# Mutating a minibinder against a MarR family regulator

The target is a MarR family transcriptional regulator from Eubacteriales, or possibly one domain of it: MDERTVRIEENLRRVCYKIKKKGREILNDVDITPPQFEALQYLIYEQNLTIGELSSRMYLACSTVTDLLDRMERNELVKRVKDENDRRIVRIEVLQKGHDLLQSVMETRRKYVAEIMTELSEDTINGIDDSFRIFNEKVEL

The starting design is a 74-residue minibinder: DDDLDRYIDTVERLDMSELEPDDARRLRRLLAAARRVRREPRDSPASREAVRDAALDIYEAGYGVLPEDAFVVR

A model of the two together, with the target as the first chain:
Amino acid sequence: MDERTVRIEENLRRVCYKIKKKGREILNDVDITPPQFEALQYLIYEQNLTIGELSSRMYLACSTVTDLLDRMERNELVKRVKDENDRRIVRIEVLQKGHDLLQSVMETRRKYVAEIMTELSEDTINGIDDSFRIFNEKVEL
Amino acid sequence: DDDLDRYIDTVERLDMSELEPDDARRLRRLLAAARRVRREPRDSPASREAVRDAALDIYEAGYGVLPEDAFVVR
């Protein structure tokens, strides 16, 4: 095994761990849990998902997703709405508080990333940017 | 009712000594609370809601702390 490949894999694991930990710490200052925040992201970026669709995205039983959404609805982050064409279908709409919370968390995350790079040269920052772009394109899920 | 039992069983099979101390402490507290809820009869809306809340508390506390597939349904 090439030593460079070993180092890249190790650093990816370490960075992923550290970023996930920081993300949980950022959420400690807001009234939302990590899985609620994950659900919120799906609901905003893919818009108007059903409970079944959200369940599939999160790999969770519909009962767990229903309970998660009940907590989010009590916190005024989301609400259930009936589909315009089939009233048997329930879709999840994100409320303004949910949109504002996502924006606030994302702004905090981006500030943290910027702080990491304050001591780095422009060339190093560009190298990091290119490397993440390339790797993201190559990793298939 | 069986999300609670499944989540309790999942946490009980883990070696908590490998978790960060704060995470382990929180999960132990939630596990103890969940065990108390599991022992109660599920014969009222309030008791059934307590079961769902206890299960979700464990799920949310384990998210990003426990193995990624600990609570996944296949």

The site combines a nonpolar patch, formed by target Pro34, Pro35, Leu60 and Leu68, with polar and charged neighbors, including Arg24, Glu38, Asp67 and Arg71. The binder meets it mainly with helix 3, which presents Arg52, Asp53, Leu56, Asp57, Tyr59, Glu60, Tyr63 and Gly64. Binder helix 1 hydrogen bonds to target Ser63 and Thr64, while the binder's C-terminal loop rests on the target loop from Tyr59 to Ala61.

All structures and outcomes here are computed predictions, not laboratory measurements. Every mutation is in the binder, and each mutant is built from, and compared with, the best design so far.

## Asp53Glu and Leu56Ile

Asp53Glu with Leu56Ile, both in helix 3, is computed to be about neutral, so the starting design stays. Glu53 keeps the aspartate's salt bridge and backbone hydrogen bond to target Arg71. Ile56 lies against target Asp67 and Arg71 as leucine does, though it misses Leu68. Conserving charge and nonpolar bulk appears sufficient here.

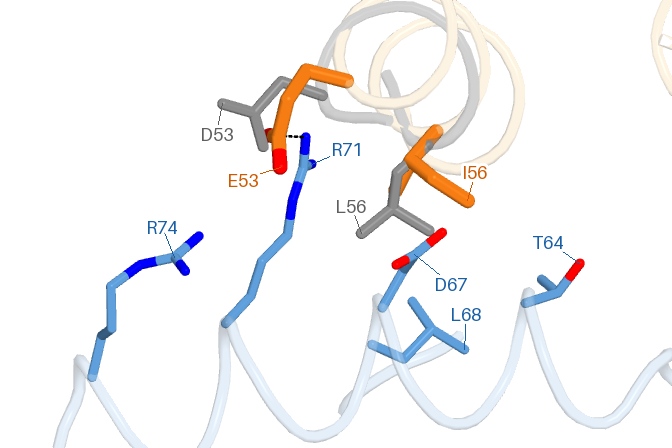
Leu56Ile and Asp53Glu, with old side chains in gray, new ones in orange, and target Thr64, Asp67, Leu68, Arg71 and Arg74 in blue. Dashes in these pictures mark polar contacts in a single prediction; the text counts only contacts that most of the models share.

## Glu20Ile, Tyr63His and Val72Ala

With Glu20Ile, Tyr63His and Val72Ala, the modelled interaction gets weaker. Beforehand, binder loop residues Glu20 and Val72 contact target Tyr17 and Tyr59, respectively, and binder Tyr63 covers target Pro34 and Pro35 while hydrogen bonding to Glu38. The mutant cannot be placed reliably. Histidine may be too short to do the tyrosine's job, but its effect is not isolated.

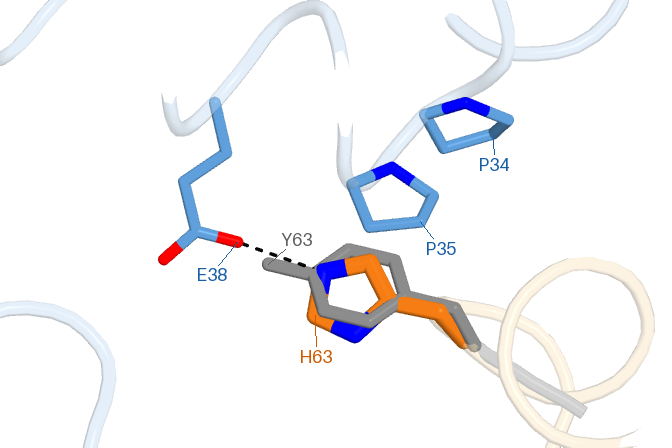
Tyr63His beside target Pro34, Pro35 and Glu38.

## Asp57Glu and Tyr59His

Asp57Glu and Tyr59His leave the modelled interaction about as strong as before and are not kept. Glu57 gives up the salt bridge to target Arg71. His59 stays on target Pro35 but trades Leu60 for a hydrogen bond to Glu38. The binder shifts, losing hydrogen bonds to target Tyr17, Ser63 and Thr64 while helix 1 gains others to the target loop's backbone. These changes may roughly cancel.

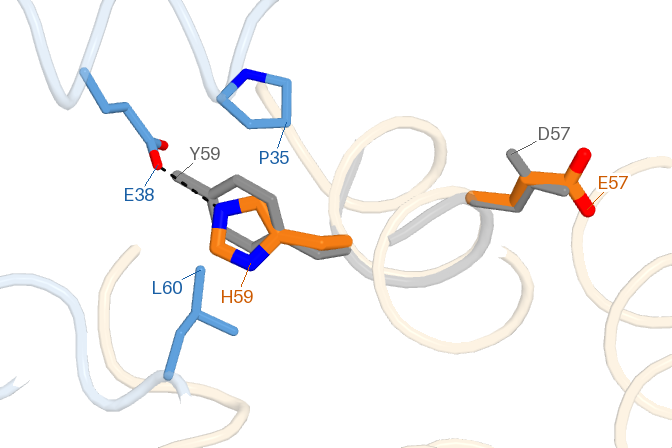
Tyr59His and Asp57Glu near target Pro35, Glu38 and Leu60, with the old binder laid onto the new pose.

## Tyr59Pro and Gly64Asn

The pairing of Tyr59Pro and Gly64Asn is computed to be strongly unfavorable. It removes the ring that sits on target Pro35 and Leu60 and replaces a glycine whose backbone bonds to target Arg24. No dependable binding mode emerges. Proline lacks a backbone amide hydrogen and may distort helix 3, though the asparagine could also contribute.

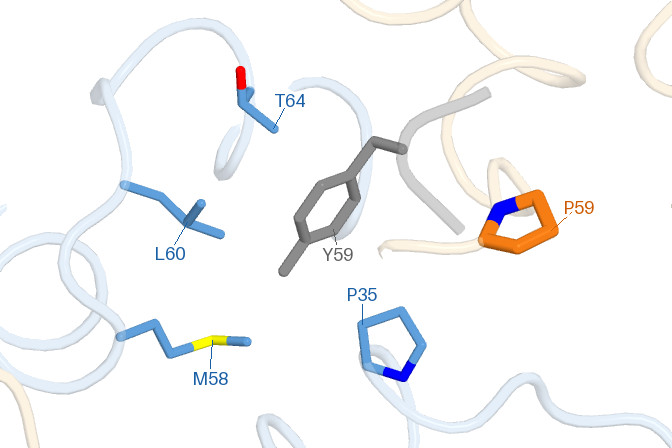
Tyr59Pro laid onto the earlier design's pose, with target Pro35, Met58, Leu60 and Thr64.

## Arg52Ile and Glu60Val

Arg52Ile and Glu60Val make the modelled interaction much weaker. In the starting design, Arg52 forms a salt bridge with target Asp67, while binder Glu60 hydrogen bonds to target Thr33 and Gln36 and pairs with Arg71. The mutant's position is uncertain, but nonpolar side chains cannot supply those bonds, which likely explains the loss.

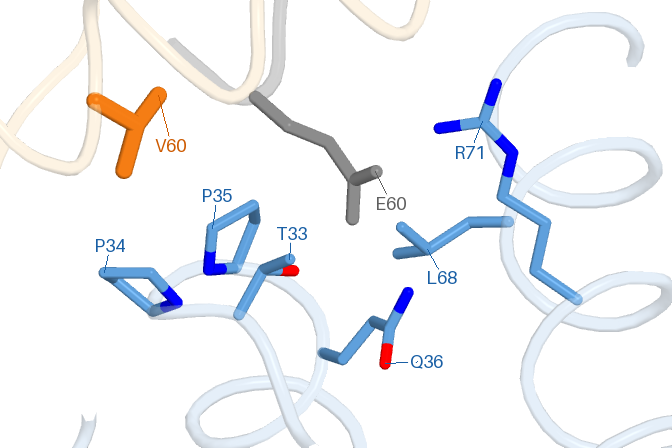
Glu60Val laid onto the earlier design's pose, near target Thr33, Pro35, Gln36, Leu68 and Arg71.

## Ile58Leu and Tyr59Phe

Ile58Leu and Tyr59Phe make the modelled interaction much stronger, and this mutant becomes the best design so far. Phe59 retains the packing against target Pro35 and Leu60 and adds Thr64. Dropping the hydroxyl plausibly lets the ring settle into this largely nonpolar spot without burying a polar group. Neither residue at binder position 58 contacts the target consistently, but an indirect effect through helix 3 remains possible.

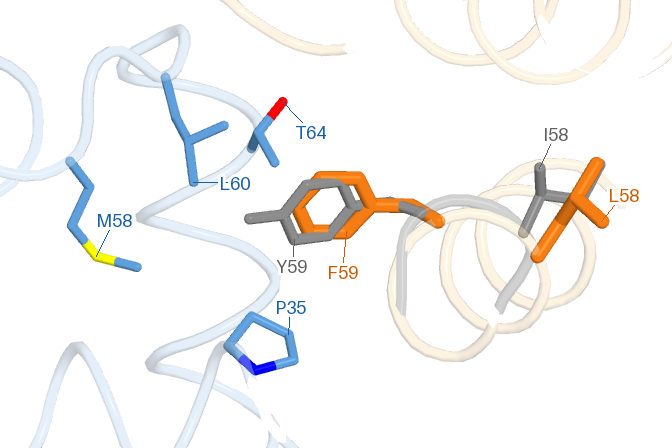
Tyr59Phe and Ile58Leu with target Pro35, Met58, Leu60 and Thr64.

## Tyr7Asn, Leu56Ile and Gly64Ala

Together, Tyr7Asn, Leu56Ile and Gly64Ala are computed to be favorable, and all are carried forward. In helix 1, Asn7 loses the hydrogen bond to target Thr64, which binder Arg6 takes over. Ile56 now adds target Leu68 to its contacts with Asp67 and Arg71. Ala64 exchanges the backbone bond to target Arg24 for packing against Pro34, and alanine also suits a helix better than glycine. Since Leu56Ile appears in an earlier neutral mutant, any benefit from it may depend on context.

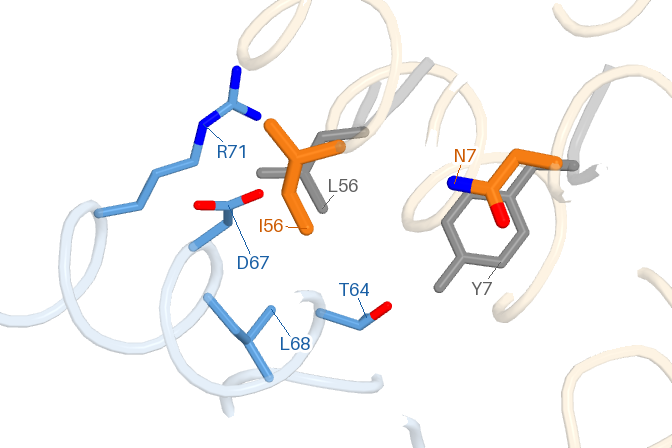
Leu56Ile and Tyr7Asn with target Thr64, Asp67, Leu68 and Arg71.

## Ile56Thr, Phe59Ser and Val73Met

The Ile56Thr, Phe59Ser and Val73Met mutant is computed to be highly unfavorable. Small polar residues replace the side chains covering target Leu68, Pro35 and Leu60, probably stripping away the central nonpolar packing. Binder Val73, which lies on target Leu60 and Ala61 and shares a backbone hydrogen bond with target Tyr59, changes too. The new complex is too uncertain to show which contacts survive.

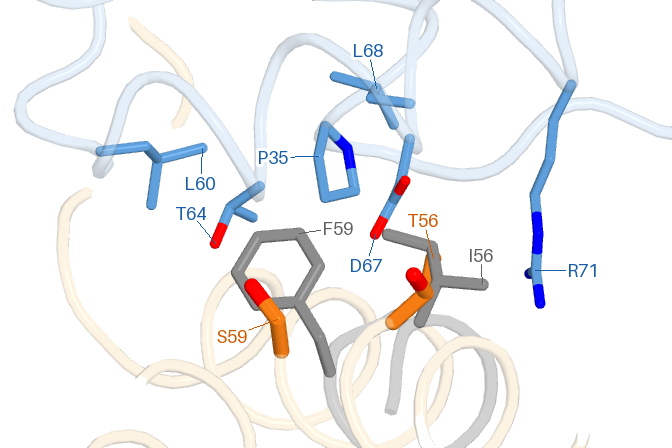
Ile56Thr and Phe59Ser near target Pro35, Leu60, Thr64, Asp67, Leu68 and Arg71.

## Ala33Glu, Asp53Glu and Val72Ala

With Ala33Glu, Asp53Glu and Val72Ala, the modelled interaction gets stronger, giving a new best design so far. The longer Glu53 keeps the salt bridge to target Arg71 and also reaches Arg74. Ala72 only grazes target Tyr59, where valine packs against it, and position 33 in helix 2 makes no lasting target contact either way. The added salt bridge is a plausible cause, although Asp53Glu does not form it in the earlier neutral mutant.

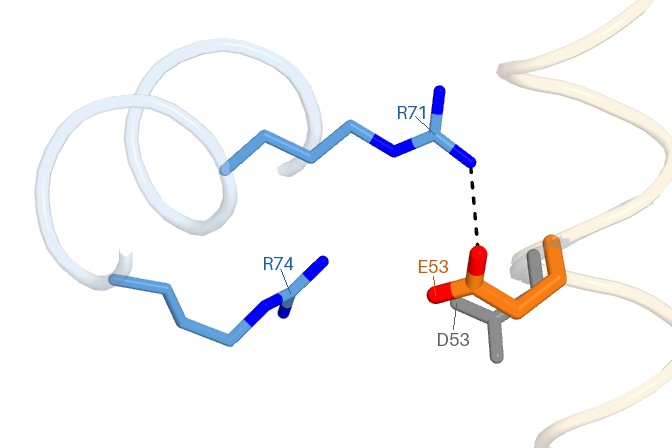
Asp53Glu beside target Arg71 and Arg74.

## Asp23Gln, Ile56Phe and Tyr63Leu

Combining Asp23Gln, Ile56Phe and Tyr63Leu weakens the modelled interaction sharply. Gln23, in helix 2, lacks the charge that pairs with target Arg24, and Leu63 lacks the hydroxyl that bonds to target Glu38. Phenylalanine may also be too bulky for the isoleucine's place among target Asp67, Leu68 and Arg71. Without a trustworthy pose, these explanations remain tentative.

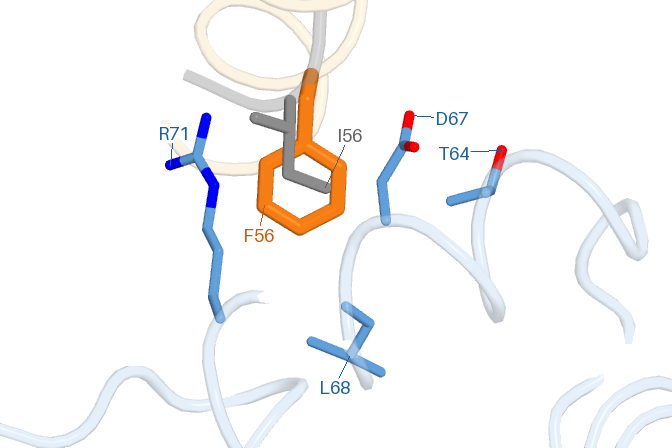
Ile56Phe among target Thr64, Asp67, Leu68 and Arg71.

## Asp3Glu, Asp23Phe and Phe59Tyr

Asp3Glu, Asp23Phe and Phe59Tyr are computed to be very unfavorable as a set, and the binder's placement becomes unreliable. Before mutation, binder Asp3 hydrogen bonds to target Ser63 but sits near the like charge of target Asp67, and binder Asp23 pairs with target Arg24. Restoring the hydroxyl at position 59 may undo the earlier gain, though losing the Asp23 charge could matter as much.

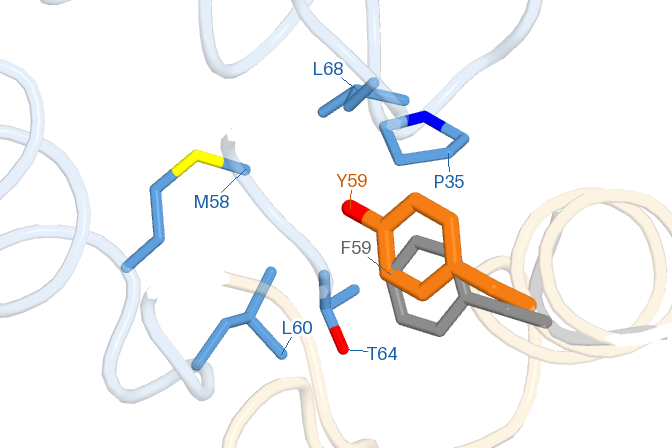
Phe59Tyr laid onto the earlier design's pose, with target Pro35, Met58, Leu60, Thr64 and Leu68.

## Asp57His, Tyr63Met and Val65His

After Asp57His, Tyr63Met and Val65His, all in helix 3, the modelled interaction is far weaker. The mutations remove an acid paired with target Arg71 and the ring and hydroxyl that meet target Pro35 and Glu38. They also enlarge a residue that only brushes target Arg24. The missing polar groups may be responsible, but the prediction offers no clear arrangement to check.

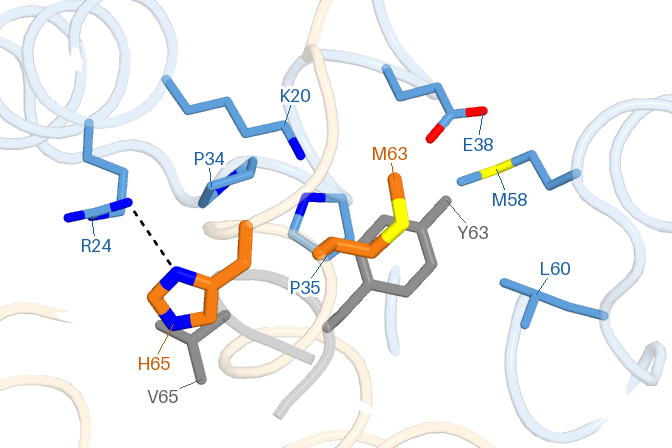
Tyr63Met and Val65His near target Arg24, Pro34, Pro35 and Glu38.

## Ile56Thr and Phe59Ile

Ile56Thr plus Phe59Ile is computed to be strongly unfavorable. Thr56 keeps contact with target Arg71 but loses Asp67 and Leu68. Ile59 holds target Leu60 and Thr64 but no longer reaches Pro35. New contacts elsewhere with target Arg71 and Arg24 do not compensate. This suggests that the center of the interface needs side chains that fill the space as well as being nonpolar.

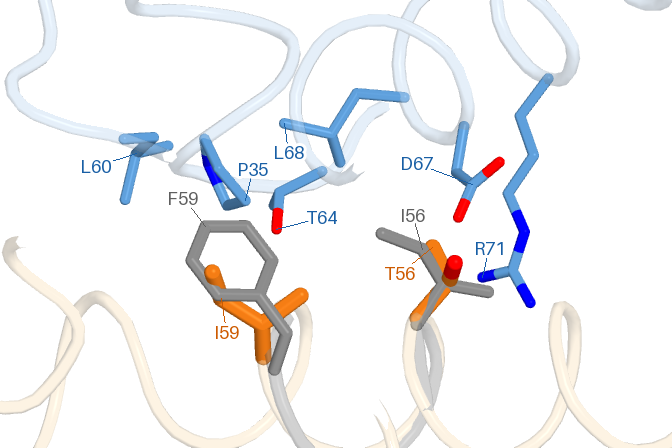
Phe59Ile and Ile56Thr with target Pro35, Leu60, Thr64, Asp67, Leu68 and Arg71.

## Glu40Ala, Phe59Ile and Ala72Val

Glu40Ala, Phe59Ile and Ala72Val yield a much weaker modelled interaction, with no well-defined pose. Binder Glu40 is a loop residue without a regular target partner, and valine at position 72 rests on target Tyr59 in earlier designs. Suspicion therefore falls on the loss of the ring over target Pro35, Leu60 and Thr64, although Phe59Ile is not tested alone.

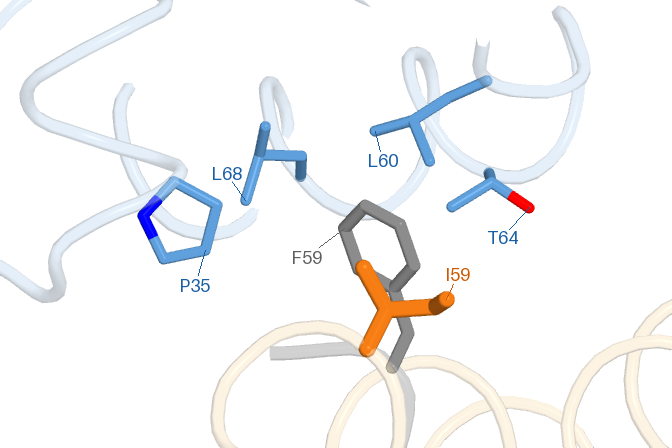
Phe59Ile beside target Pro35, Leu60, Thr64 and Leu68.

## Arg52Glu, Phe71Trp and Ala72Gly

The mutant carrying Arg52Glu, Phe71Trp and Ala72Gly is computed to be highly unfavorable. Arg52 forms salt bridges with target Asp67 and Asp70, whereas Glu52 finds no stable partner. Binder loop positions 71 and 72 skim the target loop both before and after, and binder Glu20 loses its packing against target Tyr17. Charge reversal beside the target's acids is the likeliest cause.

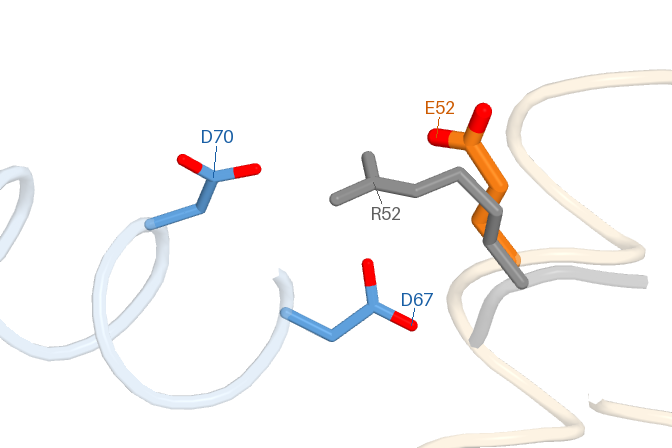
Arg52Glu with target Asp67 and Asp70.

## Asp3Asn, Glu60Asp and Tyr63Asn

With Asp3Asn, Glu60Asp and Tyr63Asn, the modelled interaction gets far weaker, and the new contacts cannot be assigned. Asp60 keeps its charge but may be too short to span target Thr33, Gln36 and Arg71. Asn63 lacks the ring that covers target Pro35 and probably cannot reach Glu38. Any relief from neutralizing binder Asp3 near target Asp67 is outweighed.

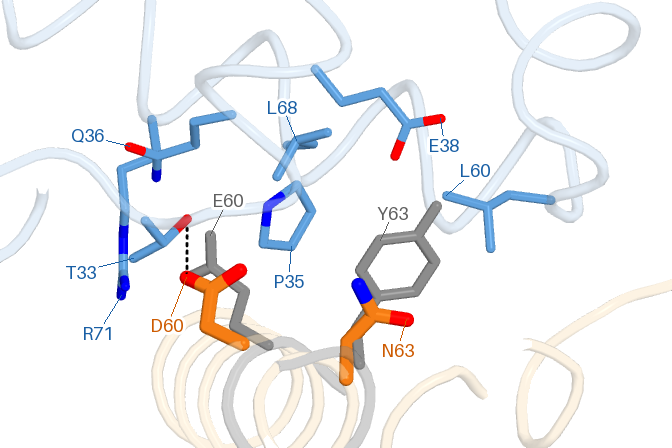
Glu60Asp and Tyr63Asn near target Thr33, Pro35, Gln36, Glu38 and Arg71.

## Glu53Ile, Glu60Gln and Tyr63Ser

Glu53Ile, Glu60Gln and Tyr63Ser are jointly computed to be very unfavorable. Ile53 cannot form salt bridges with target Arg71 and Arg74. Gln60 preserves glutamate's length but not its charge, and Ser63 has a hydroxyl without tyrosine's reach toward target Glu38. The binding geometry is unresolved, so lost charge pairing and lost packing are both plausible causes.

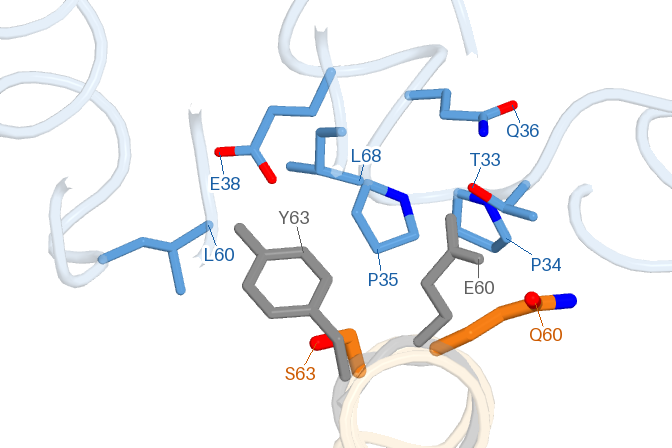
Glu60Gln and Tyr63Ser near target Thr33, Pro34, Pro35, Gln36 and Glu38.

## The resulting design

The best design overall carries Tyr7Asn, Ala33Glu, Asp53Glu, Leu56Ile, Ile58Leu, Tyr59Phe, Gly64Ala and Val72Ala. Its modelled interaction is much stronger than the starting design's, and its interface is predicted with confidence.

Its sequence is: DDDLDRNIDTVERLDMSELEPDDARRLRRLLAEARRVRREPRDSPASREAVREAAIDLFEAGYAVLPEDAFAVR

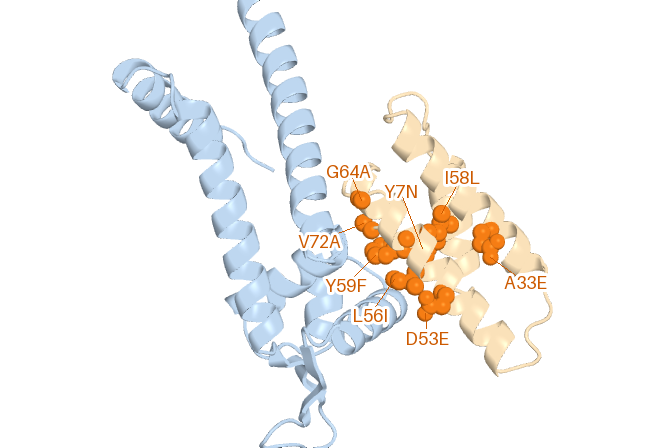
The whole final complex, with the target in pale blue, the binder in pale orange, and side chains that differ from the start as orange spheres.

## What this target wants from a binder

The predictions favor a helix 3 with a nonpolar center and matched charges around it, though each position's role is inferred from mutations made in groups. At the center, they favor binder Phe59 over target Pro35, Leu60 and Thr64, and isoleucine or leucine at binder position 56 beside target Leu68. Binder Glu60 appears to need both length and charge to link target Thr33, Gln36 and Arg71. Binder Tyr63 offers a ring to target Pro35 and a hydroxyl to Glu38, while a small Ala64 fits against target Pro34.

Around this center, the favored design sets Arg52 against target Asp67 and Asp70, Glu53 against target Arg71 and Arg74, and Asp23 against target Arg24. Binder Val73 holds the target loop. The contacts of binder positions 7, 57 and 72 seem more negotiable, since each is lost or reduced in a neutral or improved mutant.

The predictions argue against replacing binder Glu60 or Tyr63, removing or reversing the charge at position 52, and putting threonine or phenylalanine at position 56. At position 59, tyrosine and histidine appear roughly comparable and phenylalanine preferable, whereas every mutant without a ring there has a much weaker modelled interaction.